# Nanobody swaps against an Acidimicrobiaceae flavodoxin-like protein

A lone arginine supplies the only positive charge at the site examined on this flavodoxin-like domain-containing protein from an Acidimicrobiaceae bacterium. Around it lie a strand, loops and helices bearing several acidic side chains. All structures and binding changes described here were computed, not measured in the lab.

Target sequence: MNVLVTYSSRSGNTERTAEYIGGEFASRGHDVLVRPWDGLDFAEVSAADLVCVGTWVHGLFVVGQHAADTDRLRKMPMLWNKPVAAFMTYALNAGQAIDDMAEFLEQDMGANVIAGQSMRAKDAAKLVPGFVDDVLARVKVTA

Starting nanobody (VHH): EVQLVESGGGLVQAGGSLRLSCVASGITFGVLEIAWYRQPPGNERDWVATIKRRTTEYADSVKGRFTVSRDNAKNTLYLQMNSLEPEDTATYYCWDKVLNIWGQGTLVTVSS

Modelled complex:
């Protein structure tokens, strides 16, 4: 399966998590491309059987946490009916940001969101195998 | 390997309250649709409540008495049942719609 893992990252936490996810899919025999959101090509998105889309949690803990960089997400190629797994990294509190990101990907990008998970950045390496298990189980059903 | 496990069932008097839990393993509840169903003795499974992200929906028979919620950190779905009536007696199941996976169920008995 062709897997695209694409991300926006400020401090490197989301980038490292994307690399962990890509490595996990590759270790399971998939063809993997890991790319930042910037410079994504329509051909790269079109060729993917699965797209993992990630960013970090941004916002004040009281006012609300939200997915960072969603304005730049609108400049990505549309994800019409593409199976999409969302991931987010956070330091302390994810709030409801993953739900908002999933809704954005479906409503504004046309994605078929099949999974979504927030990962505390320091735990990402430990959590990624379980995330990939979940995504693979769900993509099998939706294919 | 993928499992949903309900717990919290038991015997309770009419008017009482009970909280059911559904813990997922091998999958993450996350952003997808998860539901509670119940099967009264000798009857079909009936829909009780659904949660998809932040949106909740309830069957008319439980609206105002039951509340569904989700704790993503614990990968757990809850059903808070208040003002229980004998007709709420059933085996309660959680269900992941996408995978079409059911838990084993937890029995709730409401006595008069």
């Amino acid at each position: 399966m062709n897997v695209l893992v694409t991300y926006s990252s400020r401090s490197g936490n989301t980038e490292r998590t994307a690399e962990y996810i890509g490595g996990e899919f590759a270790s399971r025999g998939h063809d993997v491309l890991v790319r930042p959101w910037d410079g994504l090509d329509f051909a790269e998105v079109s060729a993917a059987d699965l797209v993992c889309v990630g960013t970090w949690v941004h916002g004040l803990f009281v006012v609300g946490q939200h997915a960072a960089d969603t304005d730049r997400l609108r400049k990505m190629p549309m994800l019409w009916n593409k199976p999409v797994a969302a991931f987010m990294t956070y330091a302390l509190n994810a709030g409801q940001a993953i739900d908002d990101m999933a809704e954005f990907l479906e409503q504004d990008m046309g994605a078929n969101v099949i999974a979504g998970q927030s990962m505390r950045a320091k735990d990402a390496a430990k959590l990624v195998p379980g995330f990939v298990d979940d995504v693979l189980a769900r993509v099998k059903v939706t294919a | 390997e993928v499992q949903l496990v309900e717990s919290g069932g038991g015997l309770v008097q009419a008017g009482g309250s009970l909280r059911l839990s559904c813990v997922a393993s091998g999958i993450t509840f996350g952003v997808l649709e998860i539901a509670w169903y119940r099967q009264p003795p000798g009857n079909e499974r009936d829909w009780v409540a659904t949660i998809k992200r932040r949106t909740t929906e309830y069957a008319d028979s439980v609206k105002g008495r039951f509340t569904v919620s989700r704790d993503n950190a614990k990968n757990t779905l809850y059903l808070q049942m208040n003002s229980l009536e004998p007709e709420d007696t059933a085996t309660y199941y959680c269900w992941d719609k996408v995978l079409n996976i059911w838990g084993q169920g937890t029995l709730v008995t409401v006595s008069s």

Both chains are numbered sequentially, without an antibody numbering scheme. Every swap was made in the binder, and each trial was built on and compared with the best design so far, called the template.

## Trial 1

Introduced into the binder, R53→F + V98→I gave an affinity predicted to be improved. The starting design could not be placed reliably on the target, but this variant could. In CDR2, F53 lay against target D99, A102, E103 and E106, while I98 in CDR3 met target I114 and R138. Added nonpolar surface may have helped anchor both loops. Both swaps entered the template.

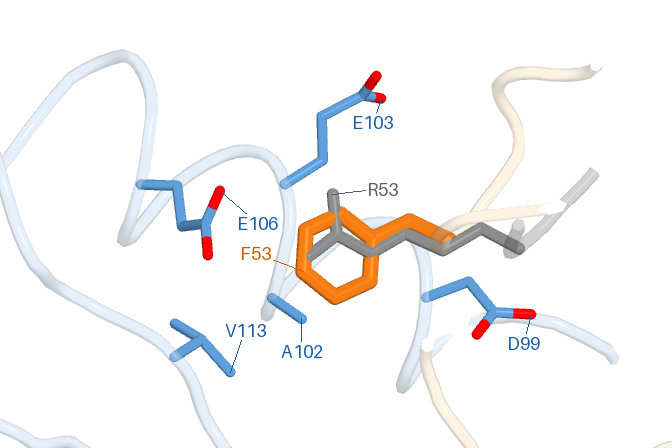
R53→F beside target D99, A102, E103 and E106, with the old side chain gray, the new one orange and target residues blue. Each close-up shows one of several predicted models, with close polar atoms joined by dashes; only those that persist from model to model count as bonds in the text.

## Trial 2

Per the model, T28→N + R54→F probably impaired recognition of the target, and the binding mode became uncertain. In CDR1, T28 had hydrogen-bonded to target Q117 and touched L127. R54 had hydrogen-bonded to target Q96 and formed a salt bridge with D100. Phenylalanine can do neither, a plausible cause of the setback.

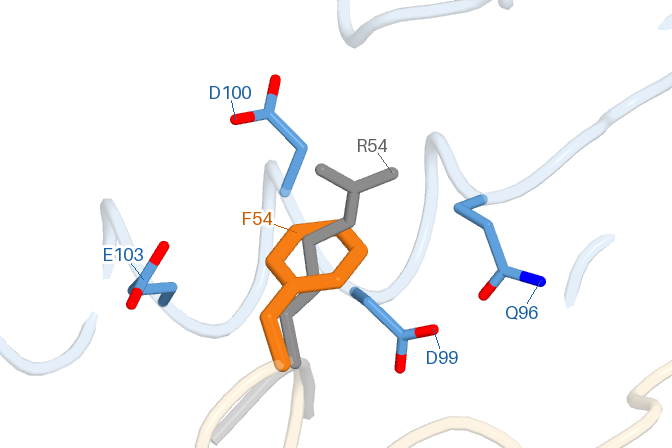
R54→F near target Q96, D99, D100 and E103.

## Trial 3

Judged against the template, T28→K + F29→L conferred diminished predicted binding, with no dependable placement. Both original residues had contacted target Q117. A long lysine may have fitted poorly in threonine's place, or leucine may have offered too little of the surface that the ring supplied.

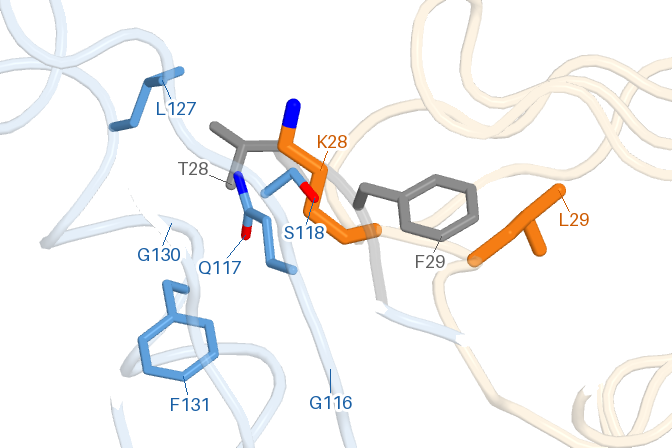
T28→K + F29→L in superposition, near target G116, Q117, S118 and L127.

## Trial 4

The F29→L + I98→Q + L99→Q variant was modelled as a far worse binder than the template and had no settled orientation. Besides altering F29 beside target Q117, it made two CDR3 residues polar. Binder I98 had covered target I114 and R138, and binder L99 had covered A137 and R138. Glutamines probably suited this patch of aliphatic carbons poorly.

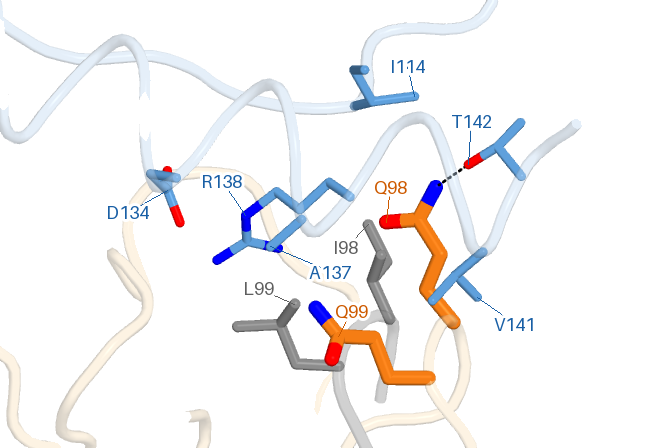
I98→Q + L99→Q near target I114, A137 and R138.

## Trial 5

For T28→S + G30→E + R54→K, the predicted outcome was a large gain of affinity. G30 had offered only a backbone hydrogen bond to target R138. E30 instead lay against target I98, Q117 and S118, hydrogen-bonding to both the backbone and side chain of S118. Binder V31 also gained a backbone hydrogen bond to target D99.

S28 and K54 gave up their predecessors' hydrogen bonds, but S28 still touched target Q117, and K54 kept the contact with Q96 and the salt bridge to D100. The glutamate's new bonds were the likeliest benefit, although it was never tested alone. All three swaps were carried forward.

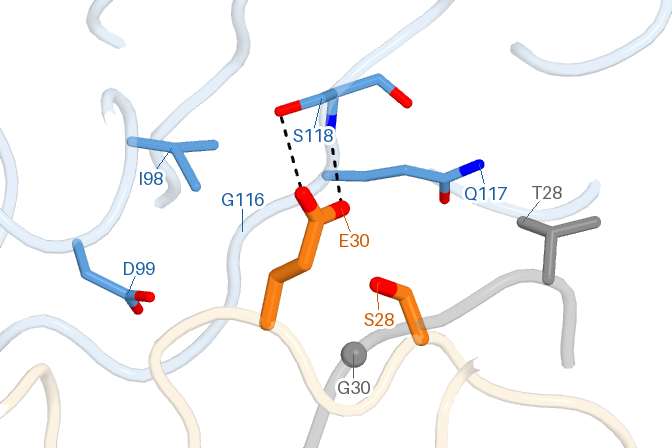
G30→E + T28→S in superposition, near target I98, D99, Q117 and S118.

## Trial 6

After D96→F + L99→V, computed binding deteriorated sharply, and no clear binding mode remained. Binder D96 had formed a salt bridge with target R138, while L99 rested against that arginine and A137. Removing the countercharge and shortening its nonpolar partner probably undermined the hold of CDR3 on this helix.

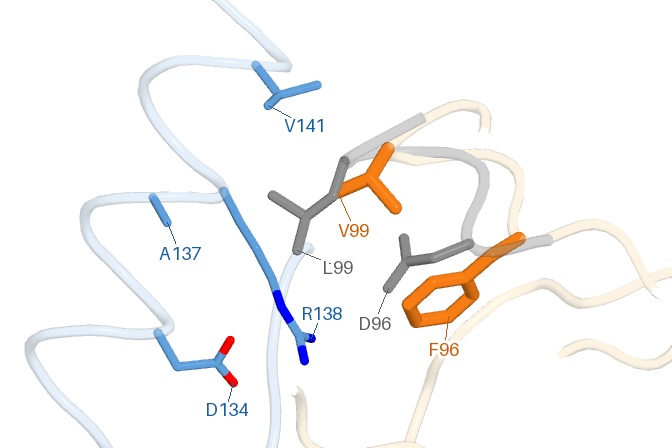
L99→V + D96→F near target D134, A137 and R138.

## Trial 7

Once in the binder, S28→I + F53→L + L99→Y severely compromised predicted affinity and left the docking uncertain. The swaps disturbed three separate contacts: S28 with target Q117, F53 with A102, E103 and E106, and L99 with A137 and R138. Isoleucine and tyrosine may have been too bulky, or leucine a poor substitute for a flat ring.

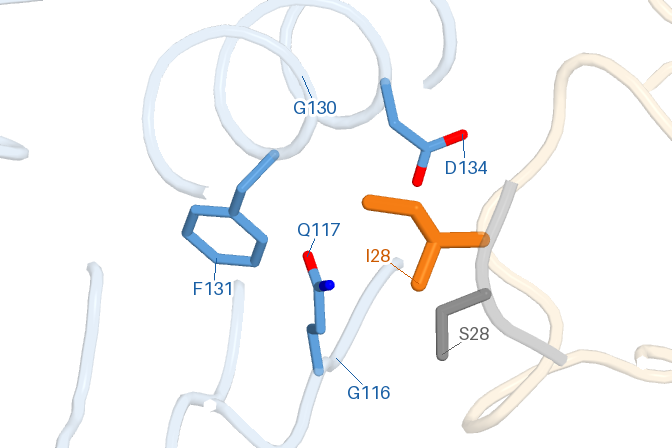
S28→I near target G116, Q117 and D134.

## Trial 8

According to the model, L32→Y + F53→P + I98→V probably impaired recognition greatly, as the binder no longer found a reliable position. Binder L32 and I98 had both touched target R138. Tyrosine may have crowded it, while proline and valine removed the side chains that had arrived with the first stable placement in trial 1.

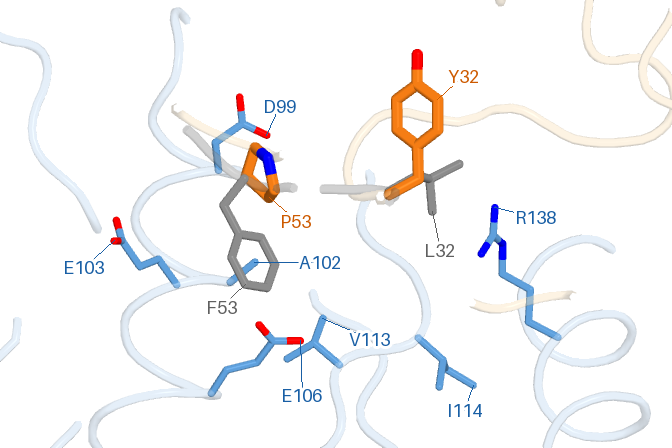
F53→P + L32→Y near target A102, E103, E106 and R138.

## Trial 9

Relative to the template, F53→S + L99→A conferred much weaker predicted binding, without a trustworthy pose. F53 had spread across target A102, E103 and E106, and L99 across A137 and R138. Such small replacements presumably left both helical surfaces uncovered.

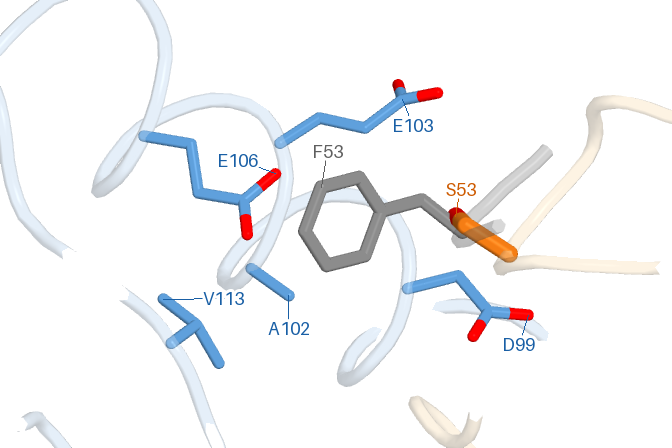
F53→S near target A102, E103 and E106.

## Trial 10

The I27→Q + S28→G + L99→K variant was expected to be a far poorer binder than the template, and its placement was unresolved. I27 had leaned on target D134, and S28 on Q117. Glycine may have loosened CDR1, while lysine replaced a nonpolar contact with a charge that could repel target R138.

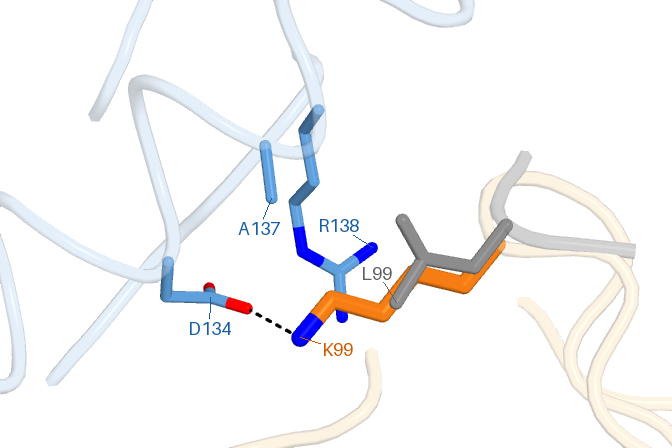
L99→K near target D134, A137 and R138.

## Trial 11

For I27→L + L99→D, the prediction was a large loss of affinity. Binder D99 formed a salt bridge with target R138 but lacked leucine's contact with A137. L27 only grazed target D134, where isoleucine had sat firmly, and R138. Binder S28 slipped off target Q117, and V31 lost both its contact with target I98 and its backbone bond to target D99. The new ion pair evidently did not repay these losses.

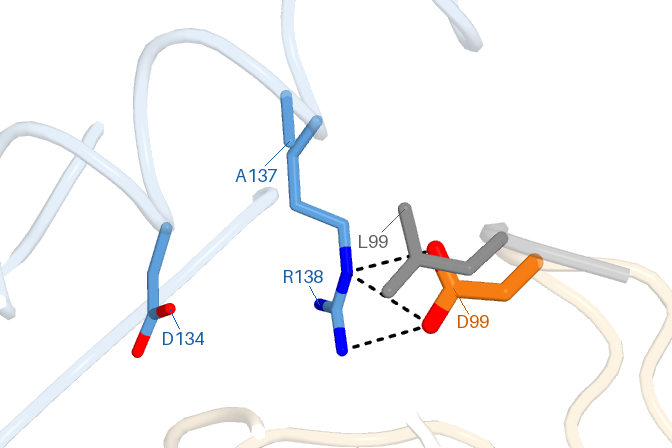
L99→D near target D134, A137 and R138.

## Trial 12

Following L32→S + I34→V, modelled binding improved. Where L32 had simply rested on target R138, S32 hydrogen-bonded to it. Binder V31 gained contact with target V113, although S28 lost its packing against Q117. Position 34 made no lasting target contact before or after, so the serine offered the more direct explanation, but an indirect effect of valine could not be excluded. Both swaps joined the template.

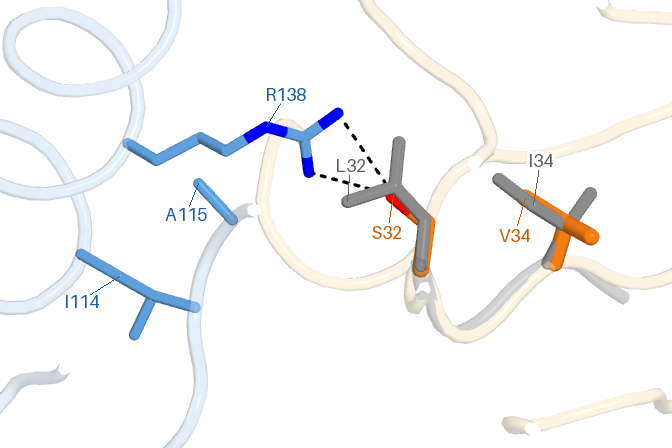
L32→S + I34→V with target I114, A115 and R138.

## Trial 13

Placed in the binder, T55→N + L99→V gave a greatly reduced predicted affinity. N55 hydrogen-bonded to target E103, which threonine had only brushed, and binder I27 gained contact with target R138. However, V99 touched R138 without reaching A137. Binder V31 left target V113, and both V31 and framework N72 lost hydrogen bonds to target D99, suggesting that the wider interface had shifted.

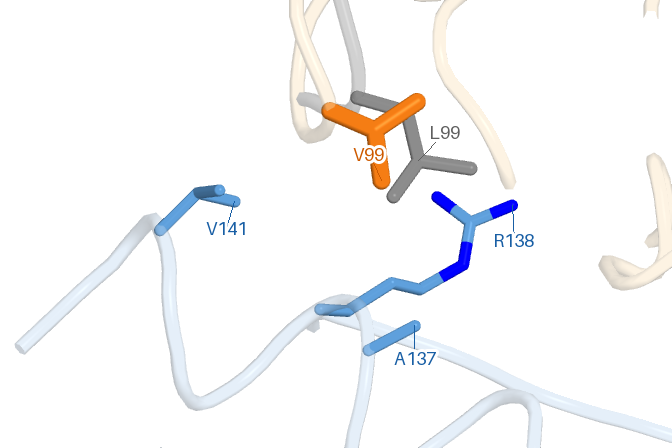
L99→V near target A137, R138 and V141.

## Trial 14

In the model, S28→Y + E30→T probably weakened recognition. Y28 kept the backbone hydrogen bonds to target D134 and R138 and lay against Q117 and D134, but lost serine's bond to the G116 backbone. T30 touched target I98 and G116, yet seemed too short to bond with S118. Binder I27 also left target D134, and V31 lost its hold on target D99 and V113.

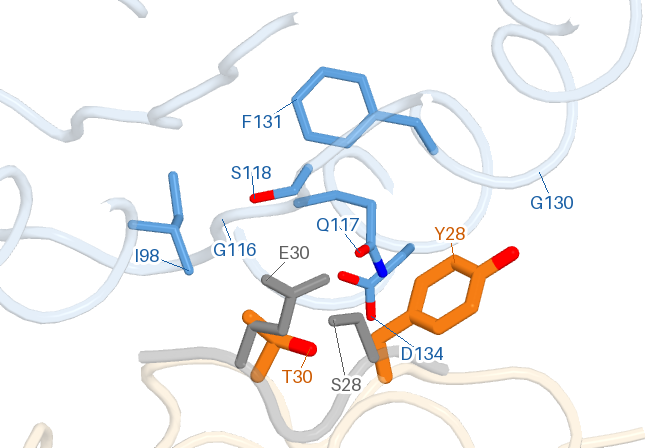
S28→Y + E30→T near target G116, Q117, S118 and D134.

## Trial 15

Compared with the template, V31→I + S32→D conferred lower predicted affinity. I31 touched the same target residues as valine (I98, A102, V113, A115 and G116), D32 formed a salt bridge with target R138, and S28 regained contact with target Q117. However, target D99 lost its links to binder position 31 and to framework R70 and N72, while K54 slid off target Q96. The extra methyl group or the new charge may have nudged the binder out of place.

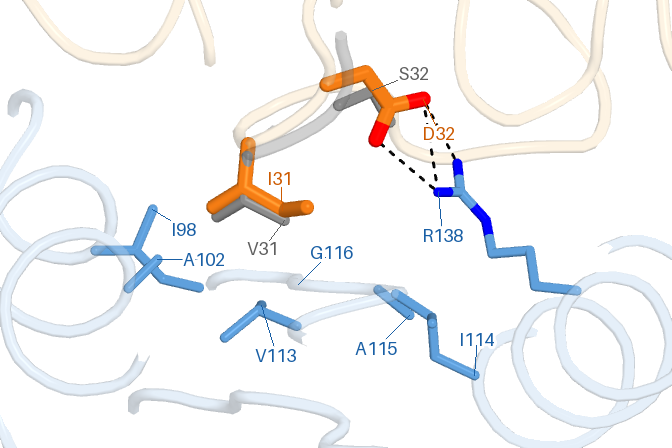
V31→I + S32→D near target I98, A102, V113 and R138.

## The resulting design

The best design overall came from trial 12 and carried T28→S + G30→E + L32→S + I34→V + R53→F + R54→K + V98→I. It had a confidently modelled interface and far better predicted binding than the start.

Final sequence: EVQLVESGGGLVQAGGSLRLSCVASGISFEVSEVAWYRQPPGNERDWVATIKFKTTEYADSVKGRFTVSRDNAKNTLYLQMNSLEPEDTATYYCWDKILNIWGQGTLVTVSS

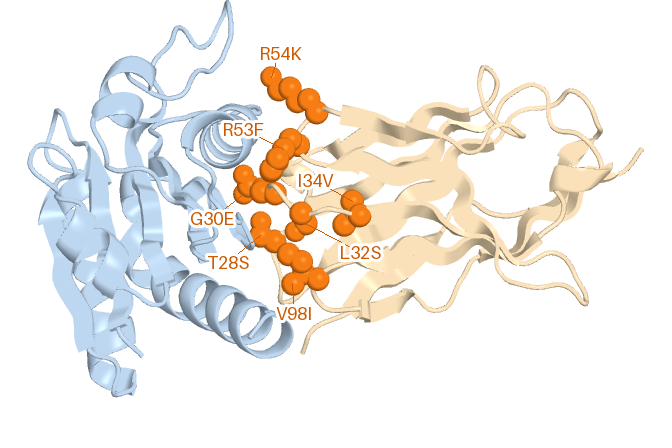
The whole final complex, with the target pale blue, the binder pale orange and side chains that differ from the start as orange spheres.

## What the target wants

The predictions favored surrounding target R138 with mixed chemistry: a salt bridge from binder D96, hydrogen bonds from S32 and the S28 backbone, and aliphatic cover from I98 and L99. Binder I98 also reached target I114, and L99 reached A137.

Along the target's strand, they favored a small hydroxyl at binder position 28 for the G116 backbone, a glutamate at 30 for S118, and a compact valine at 31 beside V113, A115 and G116. Binder I27 supported this loop against target D134.

On the acidic helix, they favored an aromatic ring at binder position 53 and positive charges around it. Binder K52 paired with target E106, K54 with D100, and R70 with D99, which also bonded to binder N72 and the V31 backbone.

The predictions argued against replacing binder L99 or F53, enlarging position 28, or adding further acids beside target R138. Variants that lost the binder's bonds to target D99 also consistently had weaker predicted binding. Every swap was tested in combination, so these preferences remain inferences about the individual positions.